User: The site on small ribosomal subunit protein bS6 mixes greasy and charged side chains across its strands, with a charged helix alongside. How can a nanobody cover the greasy parts while giving the polar groups partners?

Target: MRHYETTFILRPNLGEDQFTEIIDRTTAIINGDEGSIICLDRWGIKRLAYEINKEVQGYYVYLNYAAPGKTVDEIERIFRIDDRVLRYLTVKLGDSMNAAAIEAEKQRIAEKAAAREKALSEDAENDEFDSEELEDEANQE

Starting nanobody: QLQLVESGGGLVQAGGSMRLSCAASRNILGVSNGWHRQAPGKQRELVAKIRTYIDDYADSVKGRFTISRDNTKNTVYLQMNSLKVEDTAVYYCAAYDLWDKKSYWGQGTQVTVSS

Backbone model:
Amino acid sequence: MRHYETTFILRPNLGEDQFTEIIDRTTAIINGDEGSIICLDRWGIKRLAYEINKEVQGYYVYLNYAAPGKTVDEIERIFRIDDRVLRYLTVKLGDSMNAAAIEAEKQRIAEKAAAREKALSEDAENDEFDSEELEDEANQE
Amino acid sequence: QLQLVESGGGLVQAGGSMRLSCAASRNILGVSNGWHRQAPGKQRELVAKIRTYIDDYADSVKGRFTISRDNTKNTVYLQMNSLKVEDTAVYYCAAYDLWDKKSYWGQGTQVTVSS
Repeated sequence: MRHYETTFILRPNLGEDQFTEIIDRTTAIINGDEGSIICLDRWGIKRLAYEINKEVQGYYVYLNYAAPGKTVDEIERIFRIDDRVLRYLTVKLGDSMNAAAIEAEKQRIAEKAAAREKALSEDAENDEFDSEELEDEANQE
Repeated sequence: QLQLVESGGGLVQAGGSMRLSCAASRNILGVSNGWHRQAPGKQRELVAKIRTYIDDYADSVKGRFTISRDNTKNTVYLQMNSLKVEDTAVYYCAAYDLWDKKSYWGQGTQVTVSS
């Protein structure tokens, strides 16, 4: 099993059912080849750096996973023929992952996500305090 | 075009802490972010880099510096703890856009560590 991450961008106006269909299809291909999903993040609607196929926004999905190389080829083939997929990018992170390495990576990412969330909450408390002062000045909420 | 603006630098006593910020002009998803530094008379060197959940550090700063980013605010941070005089440098925010394979740089912010 090789270690990969794939980021893909979907058209923004598809709706939650179609977002879920595409995501579930992609993860089913990985799991069907005896791969493992290490991390799945729906980053949601974001503004694109530039227009793609008349869209200025896209729905971002991040996948971190272990799979054979053939699995990546199939995922990207399906993305290439699906008009709902604006862009995709796969990066190979490593050549070999056993079950223990997969579980360790899941834990490492979970710890980093928790630490990031804690750090952002501390910054948000500071920003919330500053924003509350500004809102009080601007409109006295 | 991706613009990067650093802030948070200044003077700090050895052993102290400082946090640098780098604001990006657009979303940084699919972007590898980093901090580099250049001490007087030396070449610019990578200090830390981050992409999503993957980060890496120069050996000289491991355990003391932490890179992080907030994708909602399009901002990258460098938390610097246990600062040493040797950390004195201009610190540059950098981005490498994996989609177009172009590099972008901020203007730099001075960090001075006094003994």

Model: We can compare variants, making each mutation on the best design so far. Every structure and binding verdict here is computed, not measured. Numbering runs sequentially along each chain, without an antibody scheme.

User: Is binding worse or better with D55E in the binder's CDR2?

Model: Neither; predicted binding is about the same. Aspartate and glutamate both form a salt bridge with K112 on the target's helix, suggesting that this pairing tolerates extra length. Binder Y53 stops packing against target D41. The starting design stays.

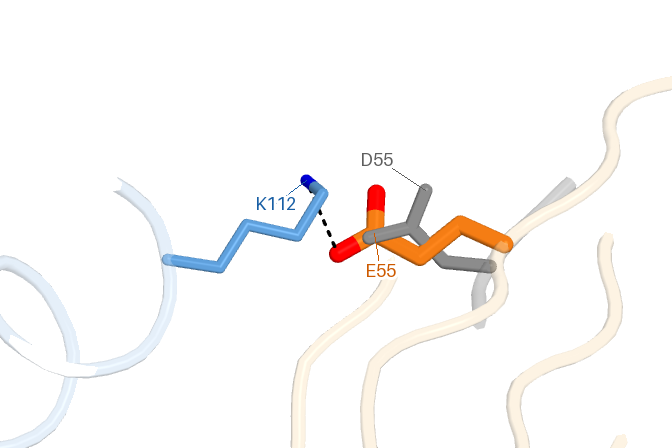
D55E beside target K112, with the old side chain gray, the new one orange and target residues blue. These views use one predicted model apiece and draw its polar contacts as dashes; the text counts only contacts that most of the models share.

User: How would you tag I50L, also in CDR2: better, worse or tie?

Model: Worse, by prediction. Binder I50 has no steady contact with the target, yet the leucine variant cannot be placed confidently. Contacts don't explain this; perhaps isoleucine's branching helps support the loop. I50 stays.

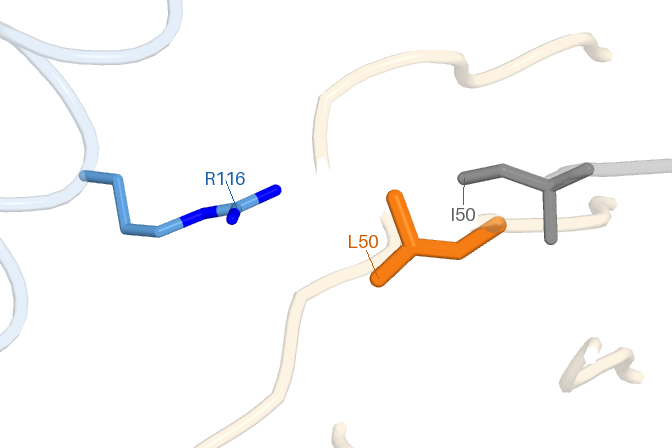
I50L, shown with target R116.

User: How does W99F in CDR3 alter recognition of the target?

Model: Predicted recognition worsens. Binder W99 lies against the target's strand residues T7, I9, R87, Y88 and L89, whereas phenylalanine yields no reliable pose. Its smaller ring may cover too little of that patch, so tryptophan remains.

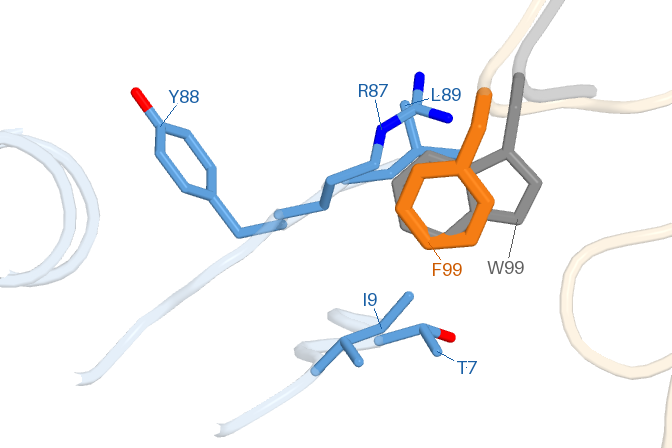
W99F with target T7, I9, R87, Y88 and L89.

User: Would the neighbouring mutation L98F be expected to raise or lower binding?

Model: Lower it, most likely. Binder L98 rests on target L89, and with phenylalanine the binding arrangement becomes uncertain. The rigid ring may be awkward to accommodate in this version of the binder, which keeps leucine.

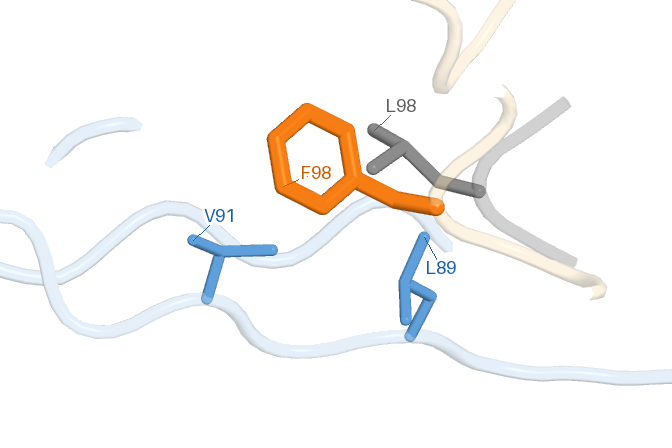
L98F with target L89 and V91.

User: Is binding worse or better with R51K in CDR2?

Model: Far worse, in the prediction. Binder R51 makes a salt bridge with E5 on a target strand. Lysine keeps the charge but gives no dependable pose, suggesting that positive charge alone is insufficient here. The starting design still leads.

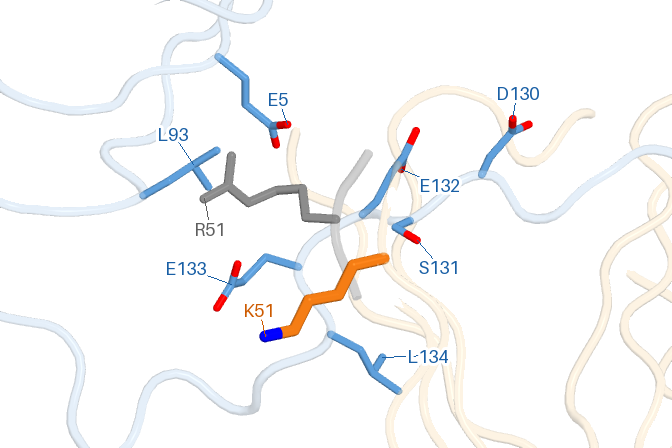
R51K with target residues including E5 and L93.

User: Better, worse or tie for Y53I in the same loop?

Model: Worse, by a large predicted margin. Binder Y53 touches C39, D41 and Y62 on the target's strands and I109 and A113 on its helix, and hydrogen-bonds to target D41 and, through backbone, R108. Isoleucine produces no convincing complex, plausibly because it lacks both ring and hydroxyl. Tyrosine stays.

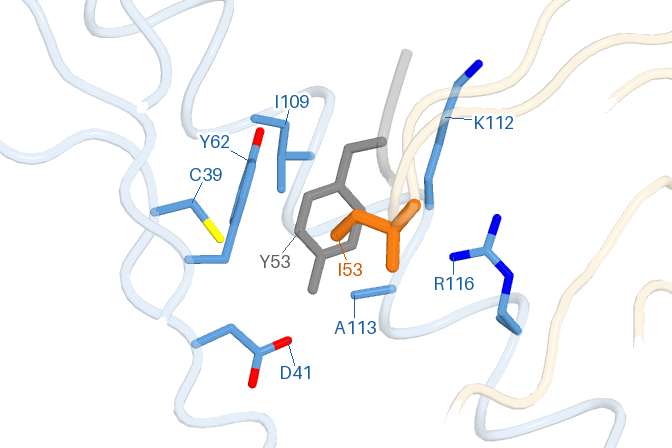
Y53I with target C39, D41, Y62, I109, K112, A113 and R116.

User: What does R51H do to recognition?

Model: Predicted recognition improves greatly. The salt bridge to target E5 gives way to a hydrogen bond and packing against that same residue. Binder T52 also gains a hydrogen bond to E5 while losing contact with target W43, and binder Y53 loses its packing on target D41. A compact polar ring may fit beside the glutamate better than a long charged chain. This becomes the best design so far.

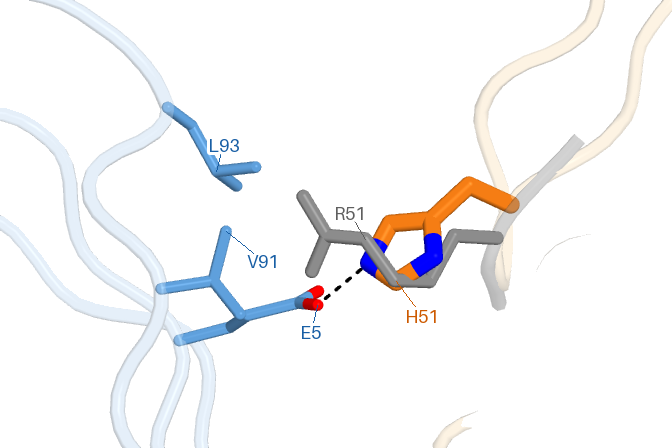
R51H with target E5, V91 and L93.

User: With binder H51 in place, would W99F raise or lower binding?

Model: Lower it sharply, the prediction says. The pose shifts: phenylalanine still meets target R87, Y88 and L89 and adds a backbone hydrogen bond with R87, but loses T7 and I9. The new bond apparently cannot replace tryptophan's reach, and W99 is retained.

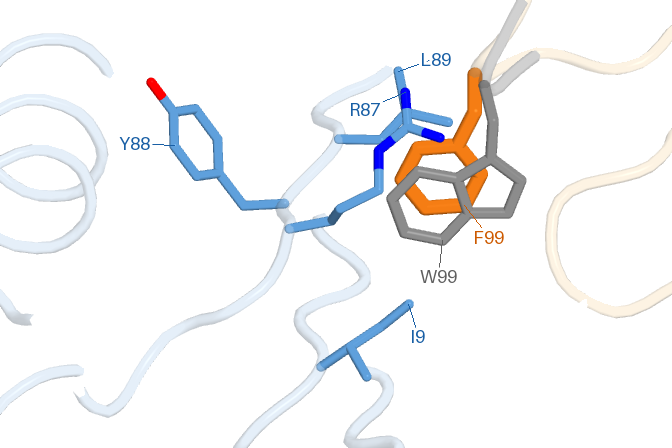
W99F with target I9, R87, Y88 and L89, the old binder laid onto the new pose.

User: Is the H51 binder worse or better with L98F?

Model: Neither; computed binding is roughly unchanged. Leucine touches target L89, while phenylalanine, in a shifted pose, touches both L89 and V91. The ring seems tolerated in this setting, but the added contact brings no clear benefit, so leucine stays.

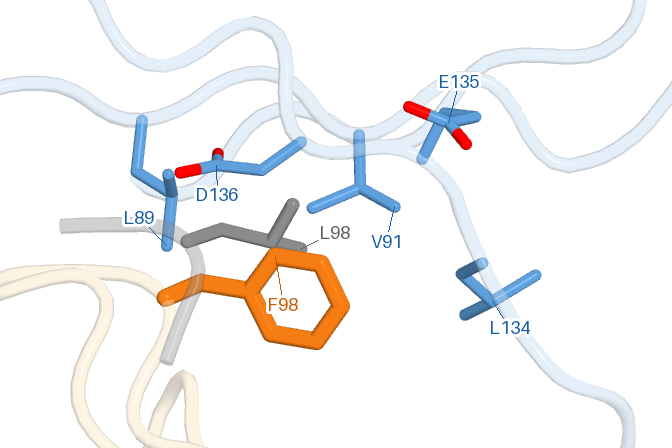
L98F with target L89, V91, L134, E135 and D136.

User: Which tag fits T52V in CDR2: better, worse or tie?

Model: Better, as modelled. Valine replaces threonine's hydroxyl with a methyl, giving up the hydrogen bond to target E5 but staying against target Y62. The pose shifts, and a backbone hydrogen bond forms with target R116. That bond, or a greasier surface beside the aromatic ring, may account for the gain. T52V is carried forward with R51H.

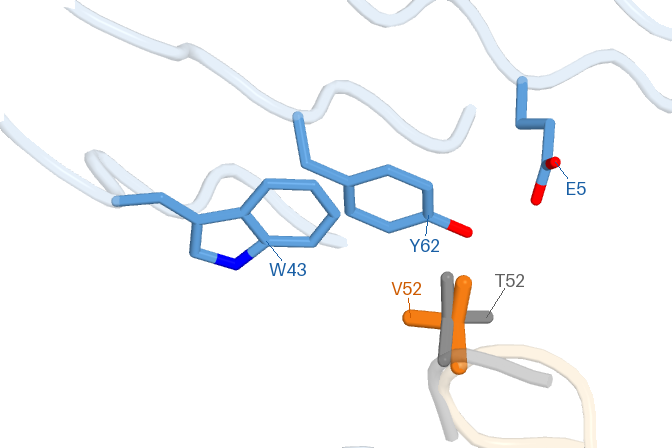
T52V with target E5, W43 and Y62.

User: How does L98I change the way this design recognises the target?

Model: Modelled recognition becomes far worse. Binder L98 now sits against target V91; isoleucine meets target L89 instead as the pose moves. Binder V52 gains contact with target W43, and binder W99 a backbone hydrogen bond with target R87, without rescuing it. Branching near the backbone may suit this loop poorly. L98 remains.

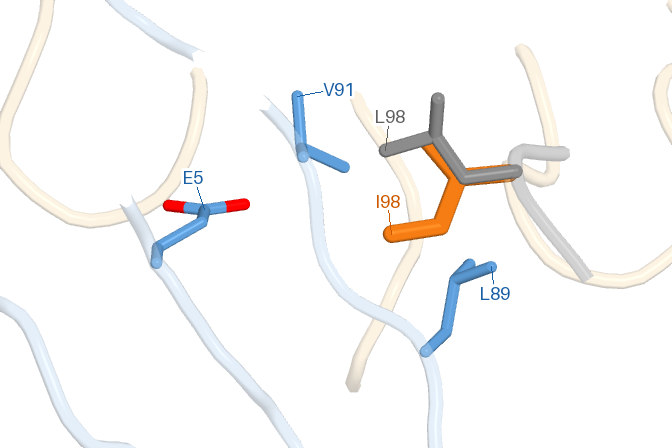
L98I with target E5, L89 and V91.

User: Relative to the best design so far, should Y53R raise or lower binding?

Model: It is expected to lower it greatly. Tyrosine's packing across the target's strands and helix, now including R116, disappears along with its hydrogen bonds. In a different pose, arginine forms a salt bridge with target D41 but lies near the positive R116. Lost packing and repulsion probably outweigh the new pairing, so Y53 is kept.

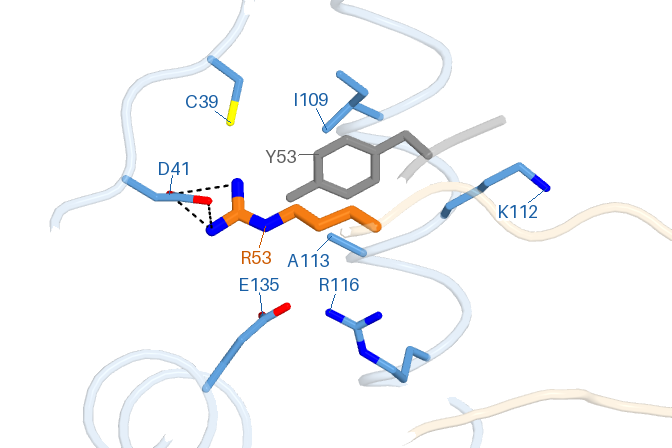
Y53R with target residues including C39, D41, I109, A113 and R116.

User: Is binding worse or better with Y53S?

Model: Far worse, according to the prediction, with no trustworthy placement of the binder. Serine offers a hydroxyl but is presumably too short to span the target's strands and helix as tyrosine does. The mutation is dropped.

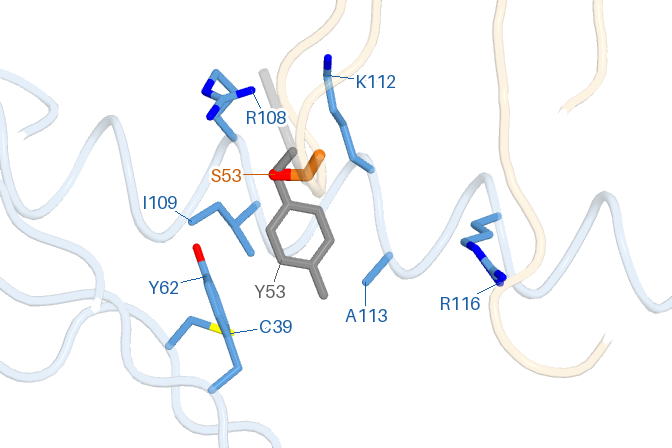
Y53S with target C39, Y62, R108, I109, K112, A113 and R116.

User: In this round, tag W99F on the binder carrying H51 and V52: better, worse or tie?

Model: Worse, as computed. Phenylalanine holds on to target I9, R87, Y88 and L89 but loses T7. The pose shifts, and binder V52 picks up target W43. The smaller ring again seems to cover the patch less well, and tryptophan stays.

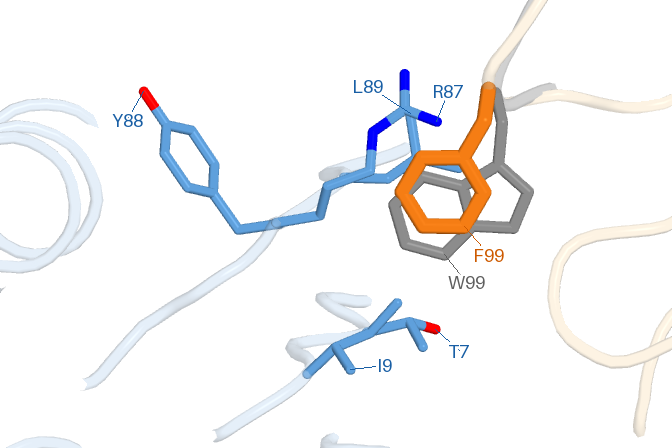
W99F with target T7, I9, R87, Y88 and L89.

User: How does N27E in CDR1 affect recognition?

Model: Predicted recognition worsens greatly. Binder N27 hydrogen-bonds to the backbone of target R47, while glutamate only grazes target R47, A49 and Y60 in a shifted pose. Glutamate is longer and cannot donate a hydrogen bond as asparagine can; either difference could matter. N27 stays.

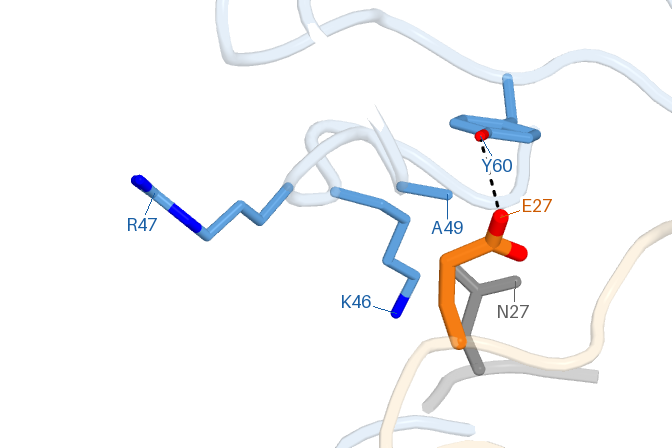
N27E with target K46, R47, A49 and Y60.

User: Would H51Y be expected to raise or lower binding?

Model: Lower it, most likely, and by a lot. Like histidine, tyrosine hydrogen-bonds to and packs against target E5, so those contacts don't explain the drop. The pose shifts, with binder V52 gaining target W43 and binder Y53 losing target R116. The larger ring may displace the loop, and histidine is kept.

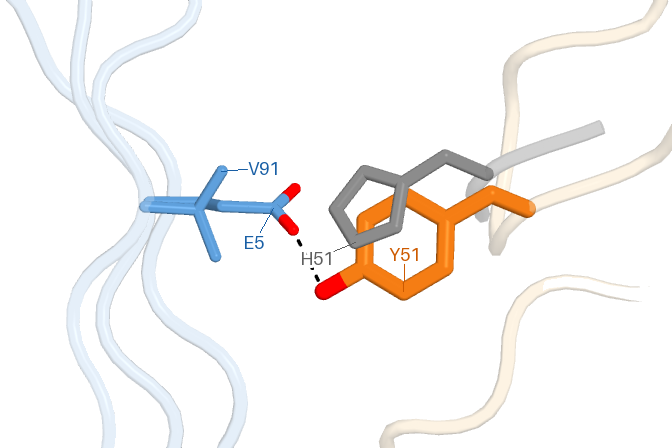
H51Y with target E5 and V91.

User: Which design ranks best overall?

Model: The one carrying R51H and T52V. Its predicted binding is far better than the start's, and its interface is modelled with confidence.

Its sequence: QLQLVESGGGLVQAGGSMRLSCAASRNILGVSNGWHRQAPGKQRELVAKIHVYIDDYADSVKGRFTISRDNTKNTVYLQMNSLKVEDTAVYYCAAYDLWDKKSYWGQGTQVTVSS

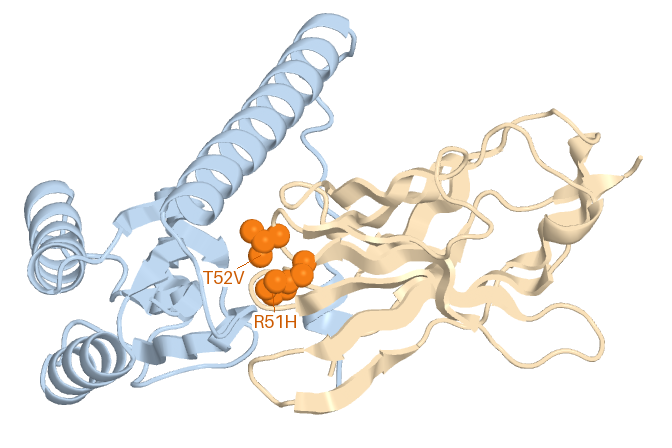
The whole final complex, target pale blue and binder pale orange, with the side chains changed by R51H and T52V as orange spheres.

User: What does this target want from a binder?

Model: The predictions favor large aromatic anchors: tyrosine at binder position 53, bridging the target's strands and helix while hydrogen-bonding to its D41, and tryptophan at 99, covering its T7, I9 and R87 to L89. They also favor compact, polar histidine at 51 against target E5, valine at 52 against target Y62, and asparagine at 27 for the backbone of target R47. Leucine suits binder position 98, where phenylalanine at best ties, and either acid at 55 can pair with target K112.

They argue against shrinking the anchors, or giving the binder lysine or tyrosine at 51, arginine at 53, isoleucine at 98, glutamate at 27 or leucine at 50. Near this target's acidic residues, a side chain that fits and hydrogen-bonds appears more useful than one that simply brings the opposite charge.